Interviewer: What surface of the target does this binder cover?

Designer: The target is a helix-turn-helix transcriptional regulator from Actinoplanes, possibly just one domain of it. The antibody covers helix and loop surface of mixed character: several positively charged arginines, a small greasy area of alanines and a valine, an exposed histidine, and a polar loop. Everything we discuss, poses and outcomes alike, is computed; none of it has been measured.

Interviewer: Here are the sequences, with residues numbered straight along each chain.

Target: MDMGSPQSGSEQLENLGPAEFVGTAEIQKIVKVSRQRVYQLTRRNSFPEPAAVLSSGKVWVTAEVIAWIQVHRPADLP

Starting heavy and light chains: VH: DVQLQESGPGLVKPSQSLSLTCSVTGYSGSSNDPLSWIRQFPGNKLEWMGYIVGYTVRGFNPSLKSRFSITRDTSKNQFFLKLNSVTTEDTATYYCTRLEKQSGVREFWGQGTSVTVSS VL: DIQLTQTTSSLSASLGDRVTISCRASQDVDKAFNWYQQKPDGTVKLLIYYASKLVSGVPSRFTASGSGRDYSLAISNLEQEDIATYFCQQYYGNPFTFGGGTKLEIK

Modelled complex:
Amino acid sequence: MDMGSPQSGSEQLENLGPAEFVGTAEIQKIVKVSRQRVYQLTRRNSFPEPAAVLSSGKVWVTAEVIAWIQVHRPADLP
Amino acid sequence: DVQLQESGPGLVKPSQSLSLTCSVTGYSGSSNDPLSWIRQFPGNKLEWMGYIVGYTVRGFNPSLKSRFSITRDTSKNQFFLKLNSVTTEDTATYYCTRLEKQSGVREFWGQGTSVTVSS
Amino acid sequence: DIQLTQTTSSLSASLGDRVTISCRASQDVDKAFNWYQQKPDGTVKLLIYYASKLVSGVPSRFTASGSGRDYSLAISNLEQEDIATYFCQQYYGNPFTFGGGTKLEIK
Repeated sequence: MDMGSPQSGSEQLENLGPAEFVGTAEIQKIVKVSRQRVYQLTRRNSFPEPAAVLSSGKVWVTAEVIAWIQVHRPADLP
Repeated sequence: DVQLQESGPGLVKPSQSLSLTCSVTGYSGSSNDPLSWIRQFPGNKLEWMGYIVGYTVRGFNPSLKSRFSITRDTSKNQFFLKLNSVTTEDTATYYCTRLEKQSGVREFWGQGTSVTVSS
Repeated sequence: DIQLTQTTSSLSASLGDRVTISCRASQDVDKAFNWYQQKPDGTVKLLIYYASKLVSGVPSRFTASGSGRDYSLAISNLEQEDIATYFCQQYYGNPFTFGGGTKLEIK
């Protein structure tokens, strides 16, 4: 029995959260503001360029988003 | 009590590289606190140069693009500026900064170091 | 680049006065806006972040407001230690940019 192998096909899905990449929904959870506010923030020319553009939306590198928040910390972000 | 101190040569010749060190002393904050370089030209104009967060995430002023780099050595609480191919237009006072968010937002600045680029 | 204009380059006032320093951005910067104090000896301090938030340790006689393109810093009950040059800064766009400064003198 391979106890060290999480055989479920959900391994790649579970890596979509805050681990390495984030979409707008994940950013909203990080910054705890409205969806419209996330839209405004992600469109600033200082905001990181997306790592990819999927049919479901833009995807960013988590570390870049976190660093951006640290540098551009508006009062309405944590 | 956090203090920042810039150090490096005060005179650099055109076409050479400028290297500056920022030493951080006092109470040690998080390694994820943003570290930045800002310069002030003769006539008092301030220009943001760039930042580093952690070890690998950097942002920079597009006007400095390939000439500017910022690195750090956490074992010595230091971070560094390198500016290649300097001209007289790079003559300025250079400041290093640290943005802290523990118990509220604070930003610490060094005293600044004067650099003249002249032949 | 986003230009910040501090129309008043120099301002004279008396001890105890209230003064207001204005800064206008070339576009809406969504309160991504700081105020800095630079003393004559070159020492720089952040006073205000996010348009109106007071930095810890800064005296409460400093206040600030603004939105969109228009921002201001007010200093009440002026003291001798307030002699300085005051700079606005935006961090909405890349690069961050500063205003040209307003020098405050006490007459």

Interviewer: The starting design is the first baseline. Tell me whether isoleucine in place of light-chain Asn94 affects how it binds.

Designer: It seems to: predicted binding weakens, and the baseline stays. Asn94 sits in the third light-chain loop, where its backbone hydrogen-bonds to target Asn45 and its side chain rests against target Ser46. With isoleucine, the model gives no pose it can trust, so there are no new contacts to compare. A likely reason is that a greasy side chain suits this polar loop poorly.

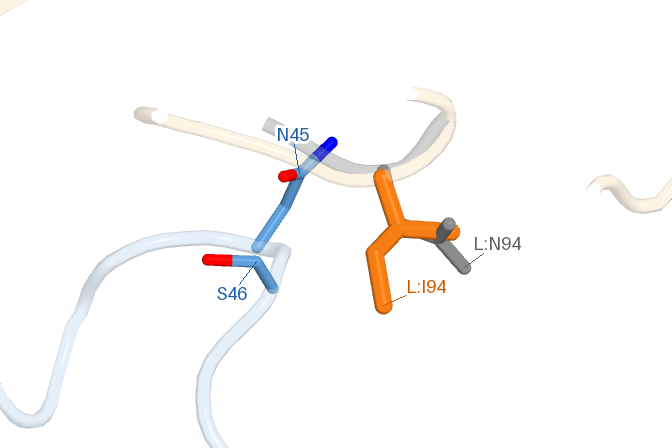
Light-chain isoleucine in place of Asn94, near target Asn45 and Ser46, with the old side chain gray, the new one orange and the target blue. Here and below, any dashes link polar atoms that lie close in one sampled model; only those that persist from model to model count as bonds in the text.

Interviewer: Next, three mutations together: heavy-chain asparagine in place of Thr56, heavy-chain isoleucine in place of Val57, and light-chain aspartate in place of Ala32. Would this candidate bind less well than the baseline?

Designer: No, it is predicted to bind better, and it becomes the baseline. Position 32, in the first light-chain loop, changes most. Alanine only grazes target Arg44, while aspartate forms salt bridges with target Arg44 and Arg73. Heavy-chain Ile57 keeps valine's packing on target Ala63 and Ala67, and residue 56 has no steady contact either way. The pose also shifts, and heavy-chain Lys101 now hydrogen-bonds to the backbone of target Pro74. The new negative charge between arginines probably helps, but the three mutations aren't separated.

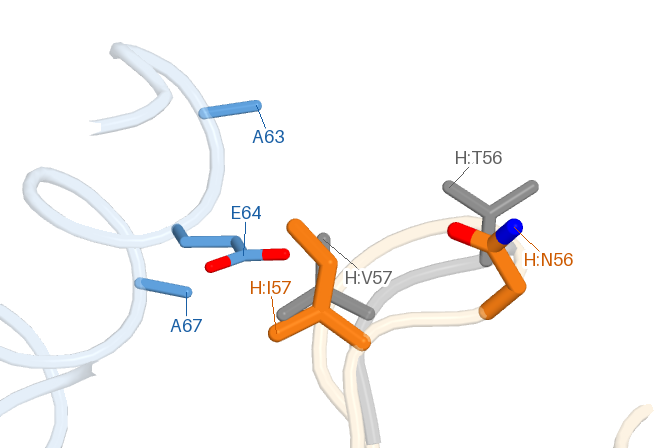
Heavy-chain isoleucine in place of Val57 and asparagine in place of Thr56, near target Ala63, Glu64 and Ala67.

Interviewer: On that new baseline, label this heavy-chain pair: alanine in place of Ile57 and tyrosine in place of Lys101.

Designer: A predicted loss, so the baseline stays. Ile57, in the second heavy-chain loop, packs on target Ala63 and Ala67; alanine scarcely reaches them. In the third loop, Lys101 gives up its hydrogen bond to the Pro74 backbone and its packing on target Pro74 and Leu77. Tyrosine there packs on target Gln70 and Leu77 and hydrogen-bonds to Gln70. The pose shifts, and the backbone of heavy-chain Asn32 gains a bond to Gln70 as well. Alanine's small size may cost useful packing, though either mutation could be responsible.

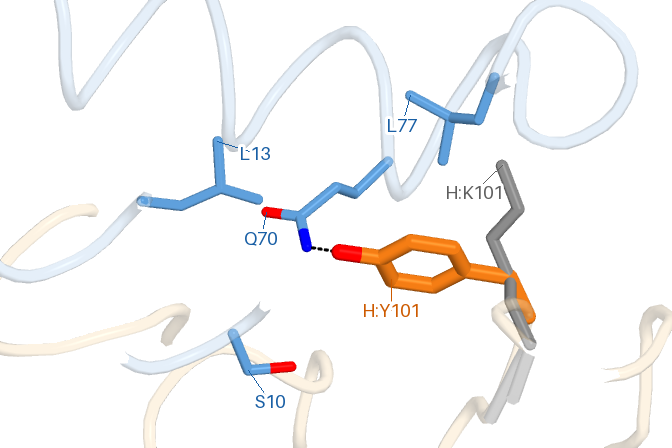
Heavy-chain tyrosine in place of Lys101, near target Ser10, Leu13, Gln70 and Leu77.

Interviewer: Does the pairing of heavy-chain threonine in place of Val105 with light-chain asparagine in place of Phe96 favour or disfavour binding?

Designer: It disfavours binding, by the prediction, and the baseline is unchanged. Phe96, in the third light-chain loop, packs on target Val71 and His72, whereas asparagine just brushes His72. Heavy-chain Val105 had only a faint contact with target Pro74, and threonine has none that holds. The likelier cost is putting a polar side chain where a greasy one met Val71, but the pair was tested together.

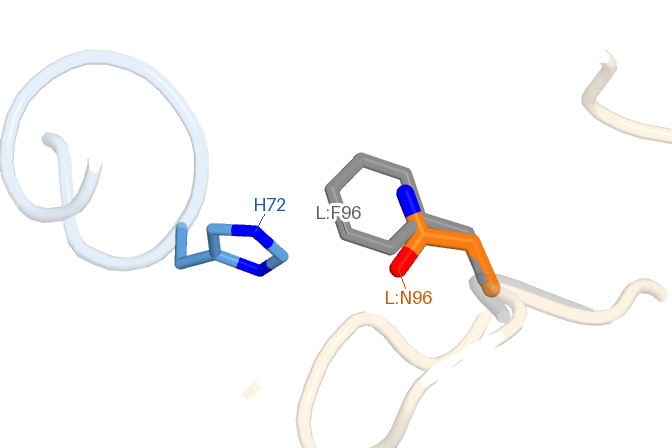
Light-chain asparagine in place of Phe96, near target His72.

Interviewer: Does phenylalanine in place of light-chain Tyr50 affect how the binder binds?

Designer: It doesn't appear to: predicted binding is about the same, and the baseline is kept. This residue, in the second light-chain loop, packs on target Ala75 before and after. The backbone of heavy-chain Asn32 gains a hydrogen bond to target Gln70, without a visible benefit. Phenylalanine keeps the aromatic ring, so the lost hydroxyl probably matters little here.

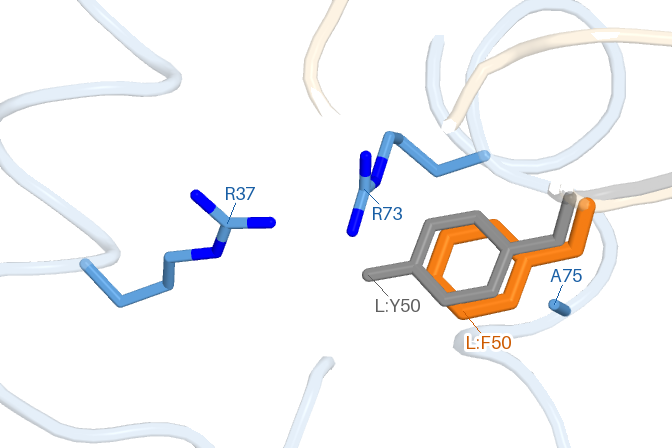
Light-chain phenylalanine in place of Tyr50, near target Arg37, Arg73 and Ala75.

Interviewer: Would lysine in place of light-chain Tyr92 bind less well than the baseline?

Designer: Yes, less well, according to the model; the baseline holds. Tyr92 lies in the third light-chain loop, against target Arg44, and its backbone hydrogen-bonds to target Ser46. Lysine retains both contacts, so the contact list alone doesn't account for the drop. My inference is that an aromatic ring suits Arg44 better than a flexible chain carrying the same positive charge.

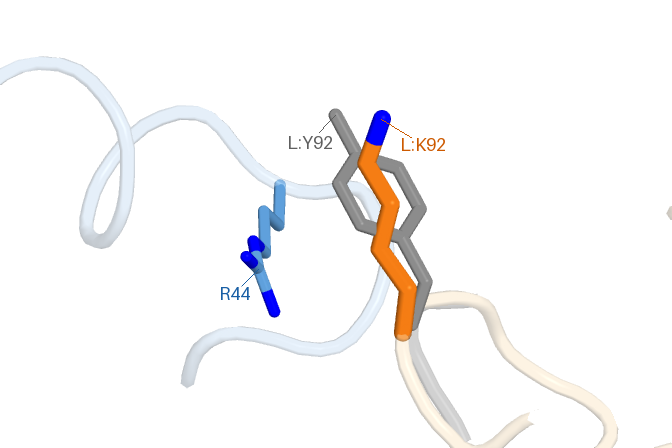
Light-chain lysine in place of Tyr92, near target Arg44.

Interviewer: Label this one: heavy-chain valine in place of Ile57, with light-chain histidine in place of Asn94.

Designer: Neutral, as predicted, so the baseline remains. Val57 packs on target Glu64 and Ala67, where isoleucine packed on Ala63 and Ala67. His94 keeps the backbone bond to target Asn45 and the packing on Ser46, and adds packing and a hydrogen bond to target His72. Heavy-chain Tyr51 also reaches His72. Against that, heavy-chain Lys101 loses its bond to the Pro74 backbone, and the backbone of light-chain Tyr91 loses its bond to His72. The gains and losses may roughly cancel.

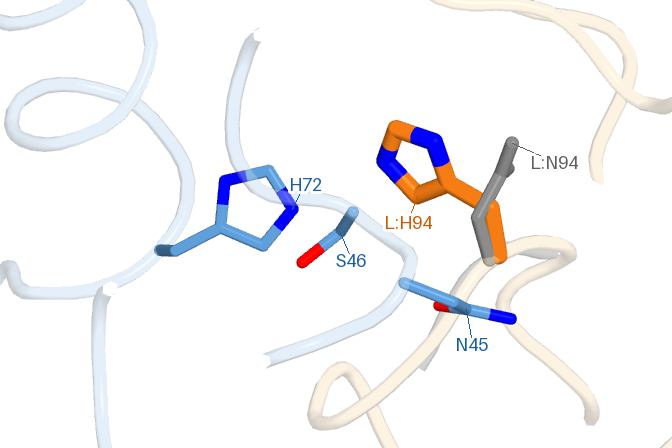
Light-chain histidine in place of Asn94, near target Asn45, Ser46 and His72.

Interviewer: Does methionine in place of light-chain Phe96 favour or disfavour binding?

Designer: It favours binding, the model predicts, and this candidate becomes the baseline. The contacts don't explain why. Phenylalanine packed on target Val71 and His72, while methionine is listed against His72 alone, and heavy-chain Lys101 loses its bond to the Pro74 backbone. What can be said is that methionine keeps the position greasy.

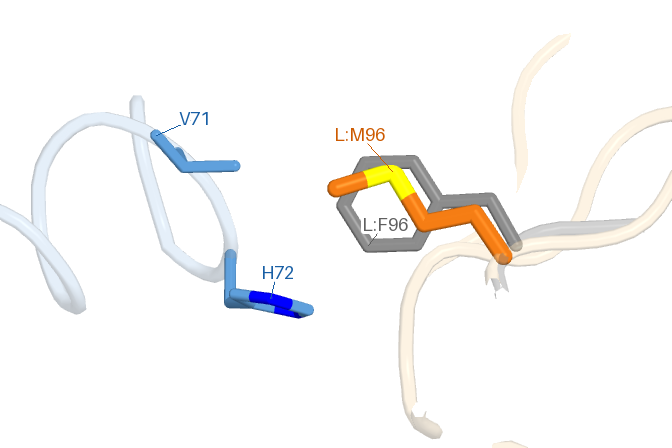
Light-chain methionine in place of Phe96, near target Val71 and His72.

Interviewer: With Met96 in the baseline, here are three more mutations: lysine in place of heavy-chain Tyr51, phenylalanine in place of light-chain Asp30, and aspartate in place of light-chain Tyr50. Do they affect binding?

Designer: They seem to: predicted binding weakens by a large margin, and the baseline stays. No trustworthy pose emerges, so only the old contacts can be read. Tyr51 packed on target Val71, Asp30 formed salt bridges with target Arg37 and Arg44, and Tyr50 just grazed Arg73. Removing Asp30's negative charge from between two arginines is a plausible cause, but nothing here isolates it.

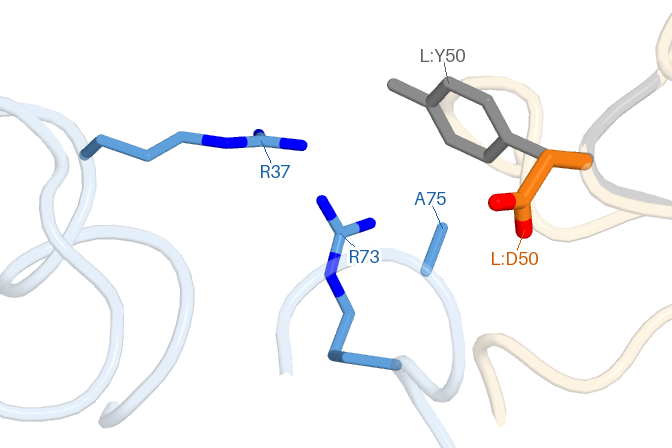
Light-chain aspartate in place of Tyr50, near target Arg37, Arg73 and Ala75.

Interviewer: Would a light-chain pair, valine in place of Tyr50 and phenylalanine in place of Tyr91, bind less well than the baseline?

Designer: No, about as well, by the prediction; the baseline doesn't change. Val50 lightly touches target Pro74 and Ala75, where tyrosine lightly touched Arg73. Phe91 preserves the backbone bond to target His72 and the packing on His72 and Pro74. Light-chain Asp32 loses its salt bridge with Arg73. Tyr91's hydroxyl probably contributes little, since phenylalanine makes the same contacts.

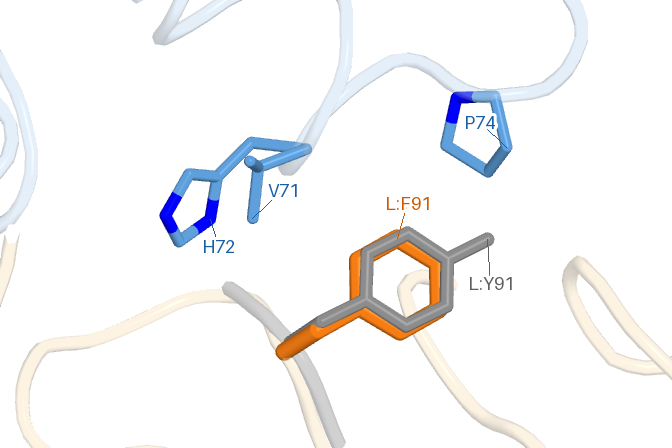
Light-chain phenylalanine in place of Tyr91, near target Val71, His72 and Pro74.

Interviewer: Label this light-chain trio: phenylalanine in place of Tyr91, alanine in place of Gly93, and lysine in place of Asn94.

Designer: A loss, and a large one, in the model's view. The baseline stands. No pose is reliable enough to give new contacts. Before, Tyr91 met target His72 and Pro74, Gly93 skimmed target Asn45, Ser46 and His72, and Asn94 held Asn45 through its backbone while packing on Ser46. Because Phe91 was tolerated in the previous candidate, suspicion leans towards the other two mutations, which can't be told apart.

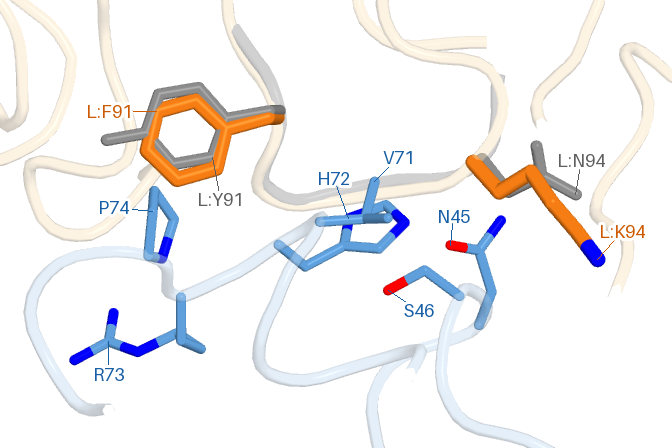
Light-chain phenylalanine in place of Tyr91 and lysine in place of Asn94, near target Asn45, Ser46, Val71, His72, Arg73 and Pro74.

Interviewer: Now threonine in place of heavy-chain Asn56, valine in place of heavy-chain Ile57, and serine in place of light-chain Asp32. Do they favour or disfavour binding?

Designer: Together they disfavour it, by prediction, and the baseline stays. Ser32 only skims target Arg44, His72 and Arg73, and both of aspartate's salt bridges disappear. Val57 keeps isoleucine's contacts with target Ala63, Glu64 and Ala67, and residue 56 still has no steady contact. Light-chain Tyr91 gains packing on Arg73 and Met96 on Val71, while heavy-chain Lys101 loses its packing on Pro74. Serine's lack of charge is the likeliest cost, though it wasn't tested alone.

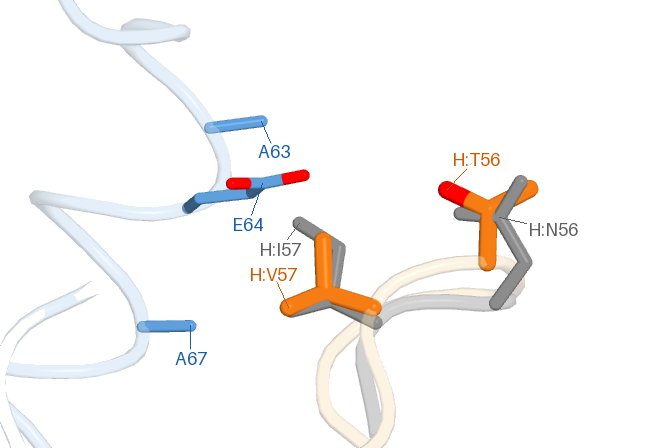
Heavy-chain valine in place of Ile57 and threonine in place of Asn56, near target Ala63, Glu64 and Ala67.

Interviewer: Does heavy-chain isoleucine in place of Tyr51, combined with light-chain tryptophan in place of Asp32, affect binding?

Designer: It seems to: binding is predicted to weaken greatly, leaving the baseline as it was. Again there is no dependable pose. What was at stake is Tyr51's packing on target Val71 and Asp32's salt bridges with target Arg44 and Arg73. Tryptophan is uncharged and can't replace those bridges, which may be part of the problem, but the two mutations remain entangled.

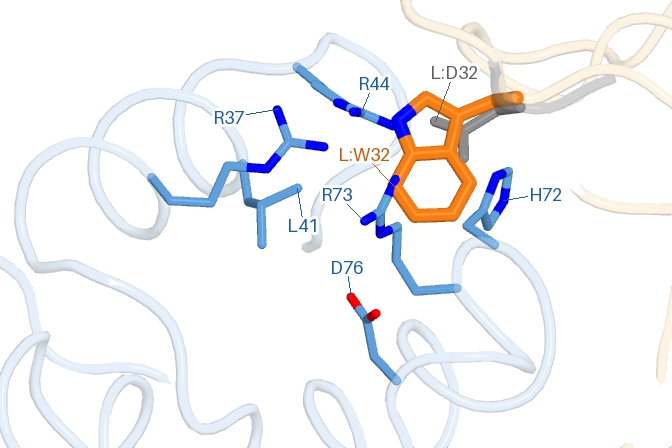
Light-chain tryptophan in place of Asp32, near target Arg37, Leu41, Arg44, His72, Arg73 and Asp76.

Interviewer: Would light-chain arginine in place of Lys53, together with light-chain serine in place of Tyr91, bind less well than the baseline?

Designer: No, better, on the model's reckoning, and this candidate takes over as the baseline. Ser91 keeps the backbone bond to target His72 and the packing there, and its side chain adds a hydrogen bond to the His72 backbone. It gives up tyrosine's packing on Pro74. Arg53 makes only a faint contact with target Ala75. Heavy-chain Lys101 now hydrogen-bonds to the backbones of target Pro74 and Leu77 and packs on Leu77 instead of Pro74. A small polar side chain at 91 seems to suit this spot, but Arg53 came with it.

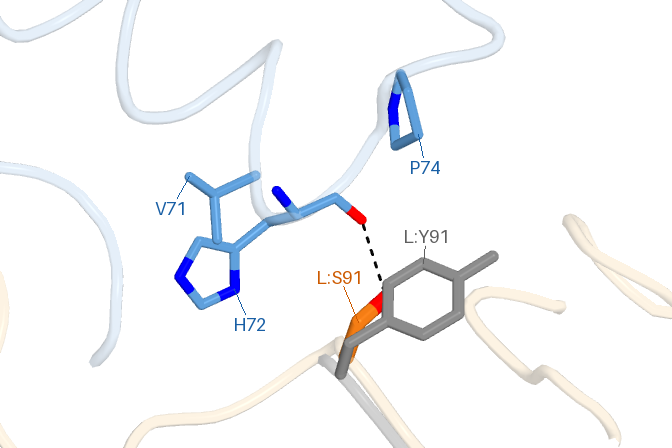
Light-chain serine in place of Tyr91, near target Val71, His72 and Pro74.

Interviewer: From there, label three light-chain mutations: lysine in place of Arg53, tyrosine in place of Ser91, and lysine in place of Asn94.

Designer: Loss, as predicted; the baseline remains. Tyr91 regains packing on target Pro74 but lacks serine's side-chain bond to the His72 backbone. Lys94 keeps its backbone bond to target Asn45 and packs on Ser46, no longer on Asn45 too. Residue 53 touches Ala75 faintly in both versions. The missing serine bond may matter, but the trio can't be divided.

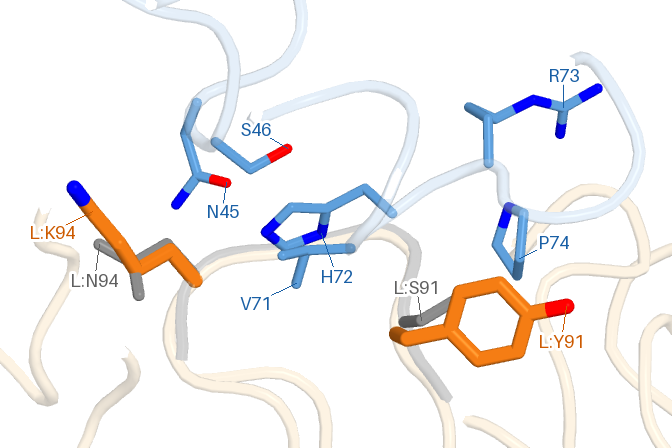
Light-chain tyrosine in place of Ser91 and lysine in place of Asn94, near target Asn45, Ser46, Val71, His72, Arg73 and Pro74.

Interviewer: Does phenylalanine in place of heavy-chain Tyr51, paired with asparagine in place of light-chain Ser91, favour or disfavour binding?

Designer: It disfavours binding, the model says, so the baseline holds. The contacts don't show why. Phe51 packs on target Val71 as tyrosine did, and Asn91 repeats serine's packing and both of its hydrogen bonds at His72. Neither mutation can be singled out.

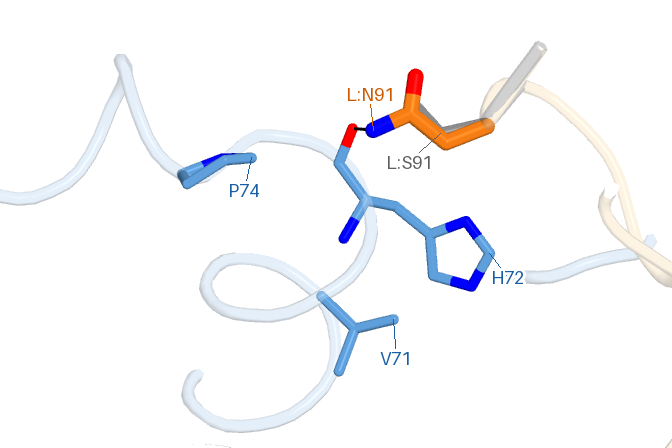
Light-chain asparagine in place of Ser91, near target Val71, His72 and Pro74.

Interviewer: Does isoleucine in place of light-chain Tyr92 affect binding?

Designer: It seems to: predicted binding weakens, and the baseline is kept. Isoleucine still packs on target Arg44, and its backbone still bonds to Ser46. As with lysine here, the listed contacts survive but the aromatic ring is gone, which is the probable reason.

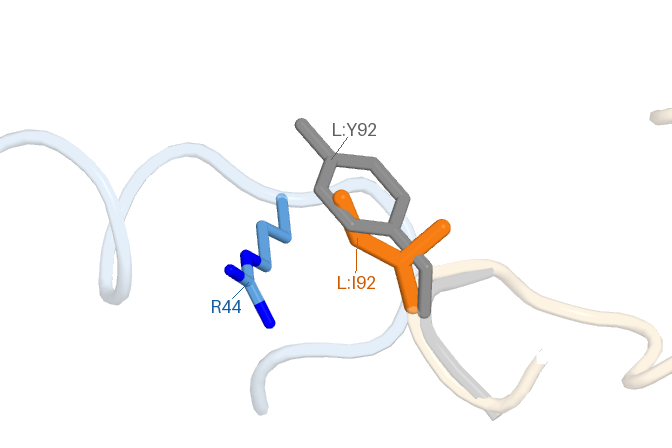
Light-chain isoleucine in place of Tyr92, near target Arg44.

Interviewer: Would threonine in place of heavy-chain Val53, isoleucine in place of light-chain Asp32 and valine in place of light-chain Tyr92 bind less well together?

Designer: Yes, less well, by prediction, and the baseline stays. Ile32 packs on target Pro74 but loses the salt bridges with Arg44 and Arg73. Thr53 still packs on target Ala67, and Val92 keeps tyrosine's contacts. Heavy-chain Glu107 gains a salt bridge with Arg73, and the backbones of light-chain Asp28 and Asp30 gain bonds to Arg44 and Arg37. Heavy-chain Asn32 and Lys101 lose their hydrogen bonds. Losing Asp32's charge is a likely contributor, not a proven one.

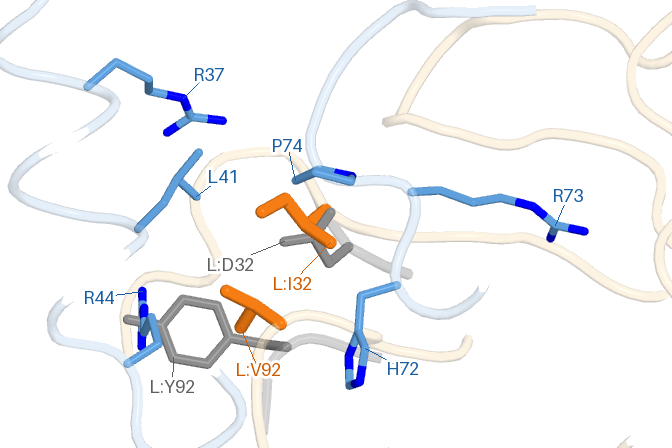
Light-chain isoleucine in place of Asp32 and valine in place of Tyr92, near target Arg37, Leu41, Arg44, His72, Arg73 and Pro74.

Interviewer: So which design finishes best?

Designer: The baseline with Ser91 and Arg53. It is predicted to bind far better than the start, and differs by heavy-chain Asn56 and Ile57 and light-chain Asp32, Arg53, Ser91 and Met96.

Final heavy and light chains: VH: DVQLQESGPGLVKPSQSLSLTCSVTGYSGSSNDPLSWIRQFPGNKLEWMGYIVGYNIRGFNPSLKSRFSITRDTSKNQFFLKLNSVTTEDTATYYCTRLEKQSGVREFWGQGTSVTVSS VL: DIQLTQTTSSLSASLGDRVTISCRASQDVDKDFNWYQQKPDGTVKLLIYYASRLVSGVPSRFTASGSGRDYSLAISNLEQEDIATYFCQQSYGNPMTFGGGTKLEIK

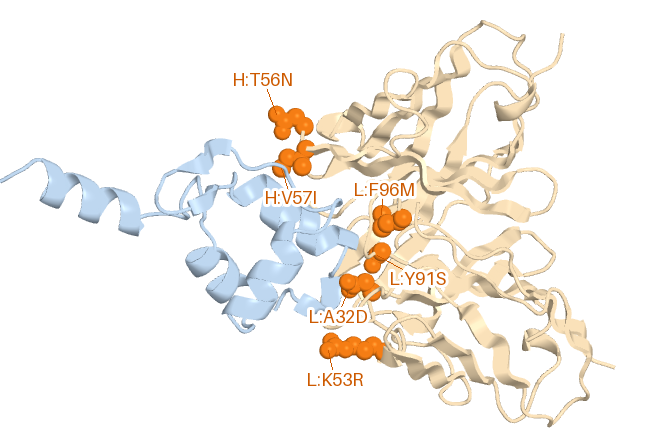
The whole final complex, target pale blue and binder pale orange, with the side chains that differ from the start as orange spheres.

Interviewer: What does this target want from a binder?

Designer: The predictions favor negative charge facing the arginines: light-chain Asp30 for Arg37 and Arg44, Asp32 for Arg44 and Arg73. Every candidate that lost either one weakened, though always alongside other mutations. Light-chain 92 wants an aromatic ring on Arg44; lysine and isoleucine each failed there alone.

Around His72, they favor a small polar residue at light-chain 91 and a greasy one at 96, with methionine ahead of phenylalanine. At 94, beside the polar loop, asparagine serves well and isoleucine is one to avoid. Histidine passed in a pair, while lysine appeared only in losing groups.

On the heavy chain, Ile57 or Val57 covers the alanine patch, and alanine looks too small. Tyr51 on Val71 and Lys101 near Pro74 and Leu77 look worth keeping, though their replacements were never tested alone. Light-chain 50 is more forgiving: phenylalanine was neutral alone and valine neutral in a pair.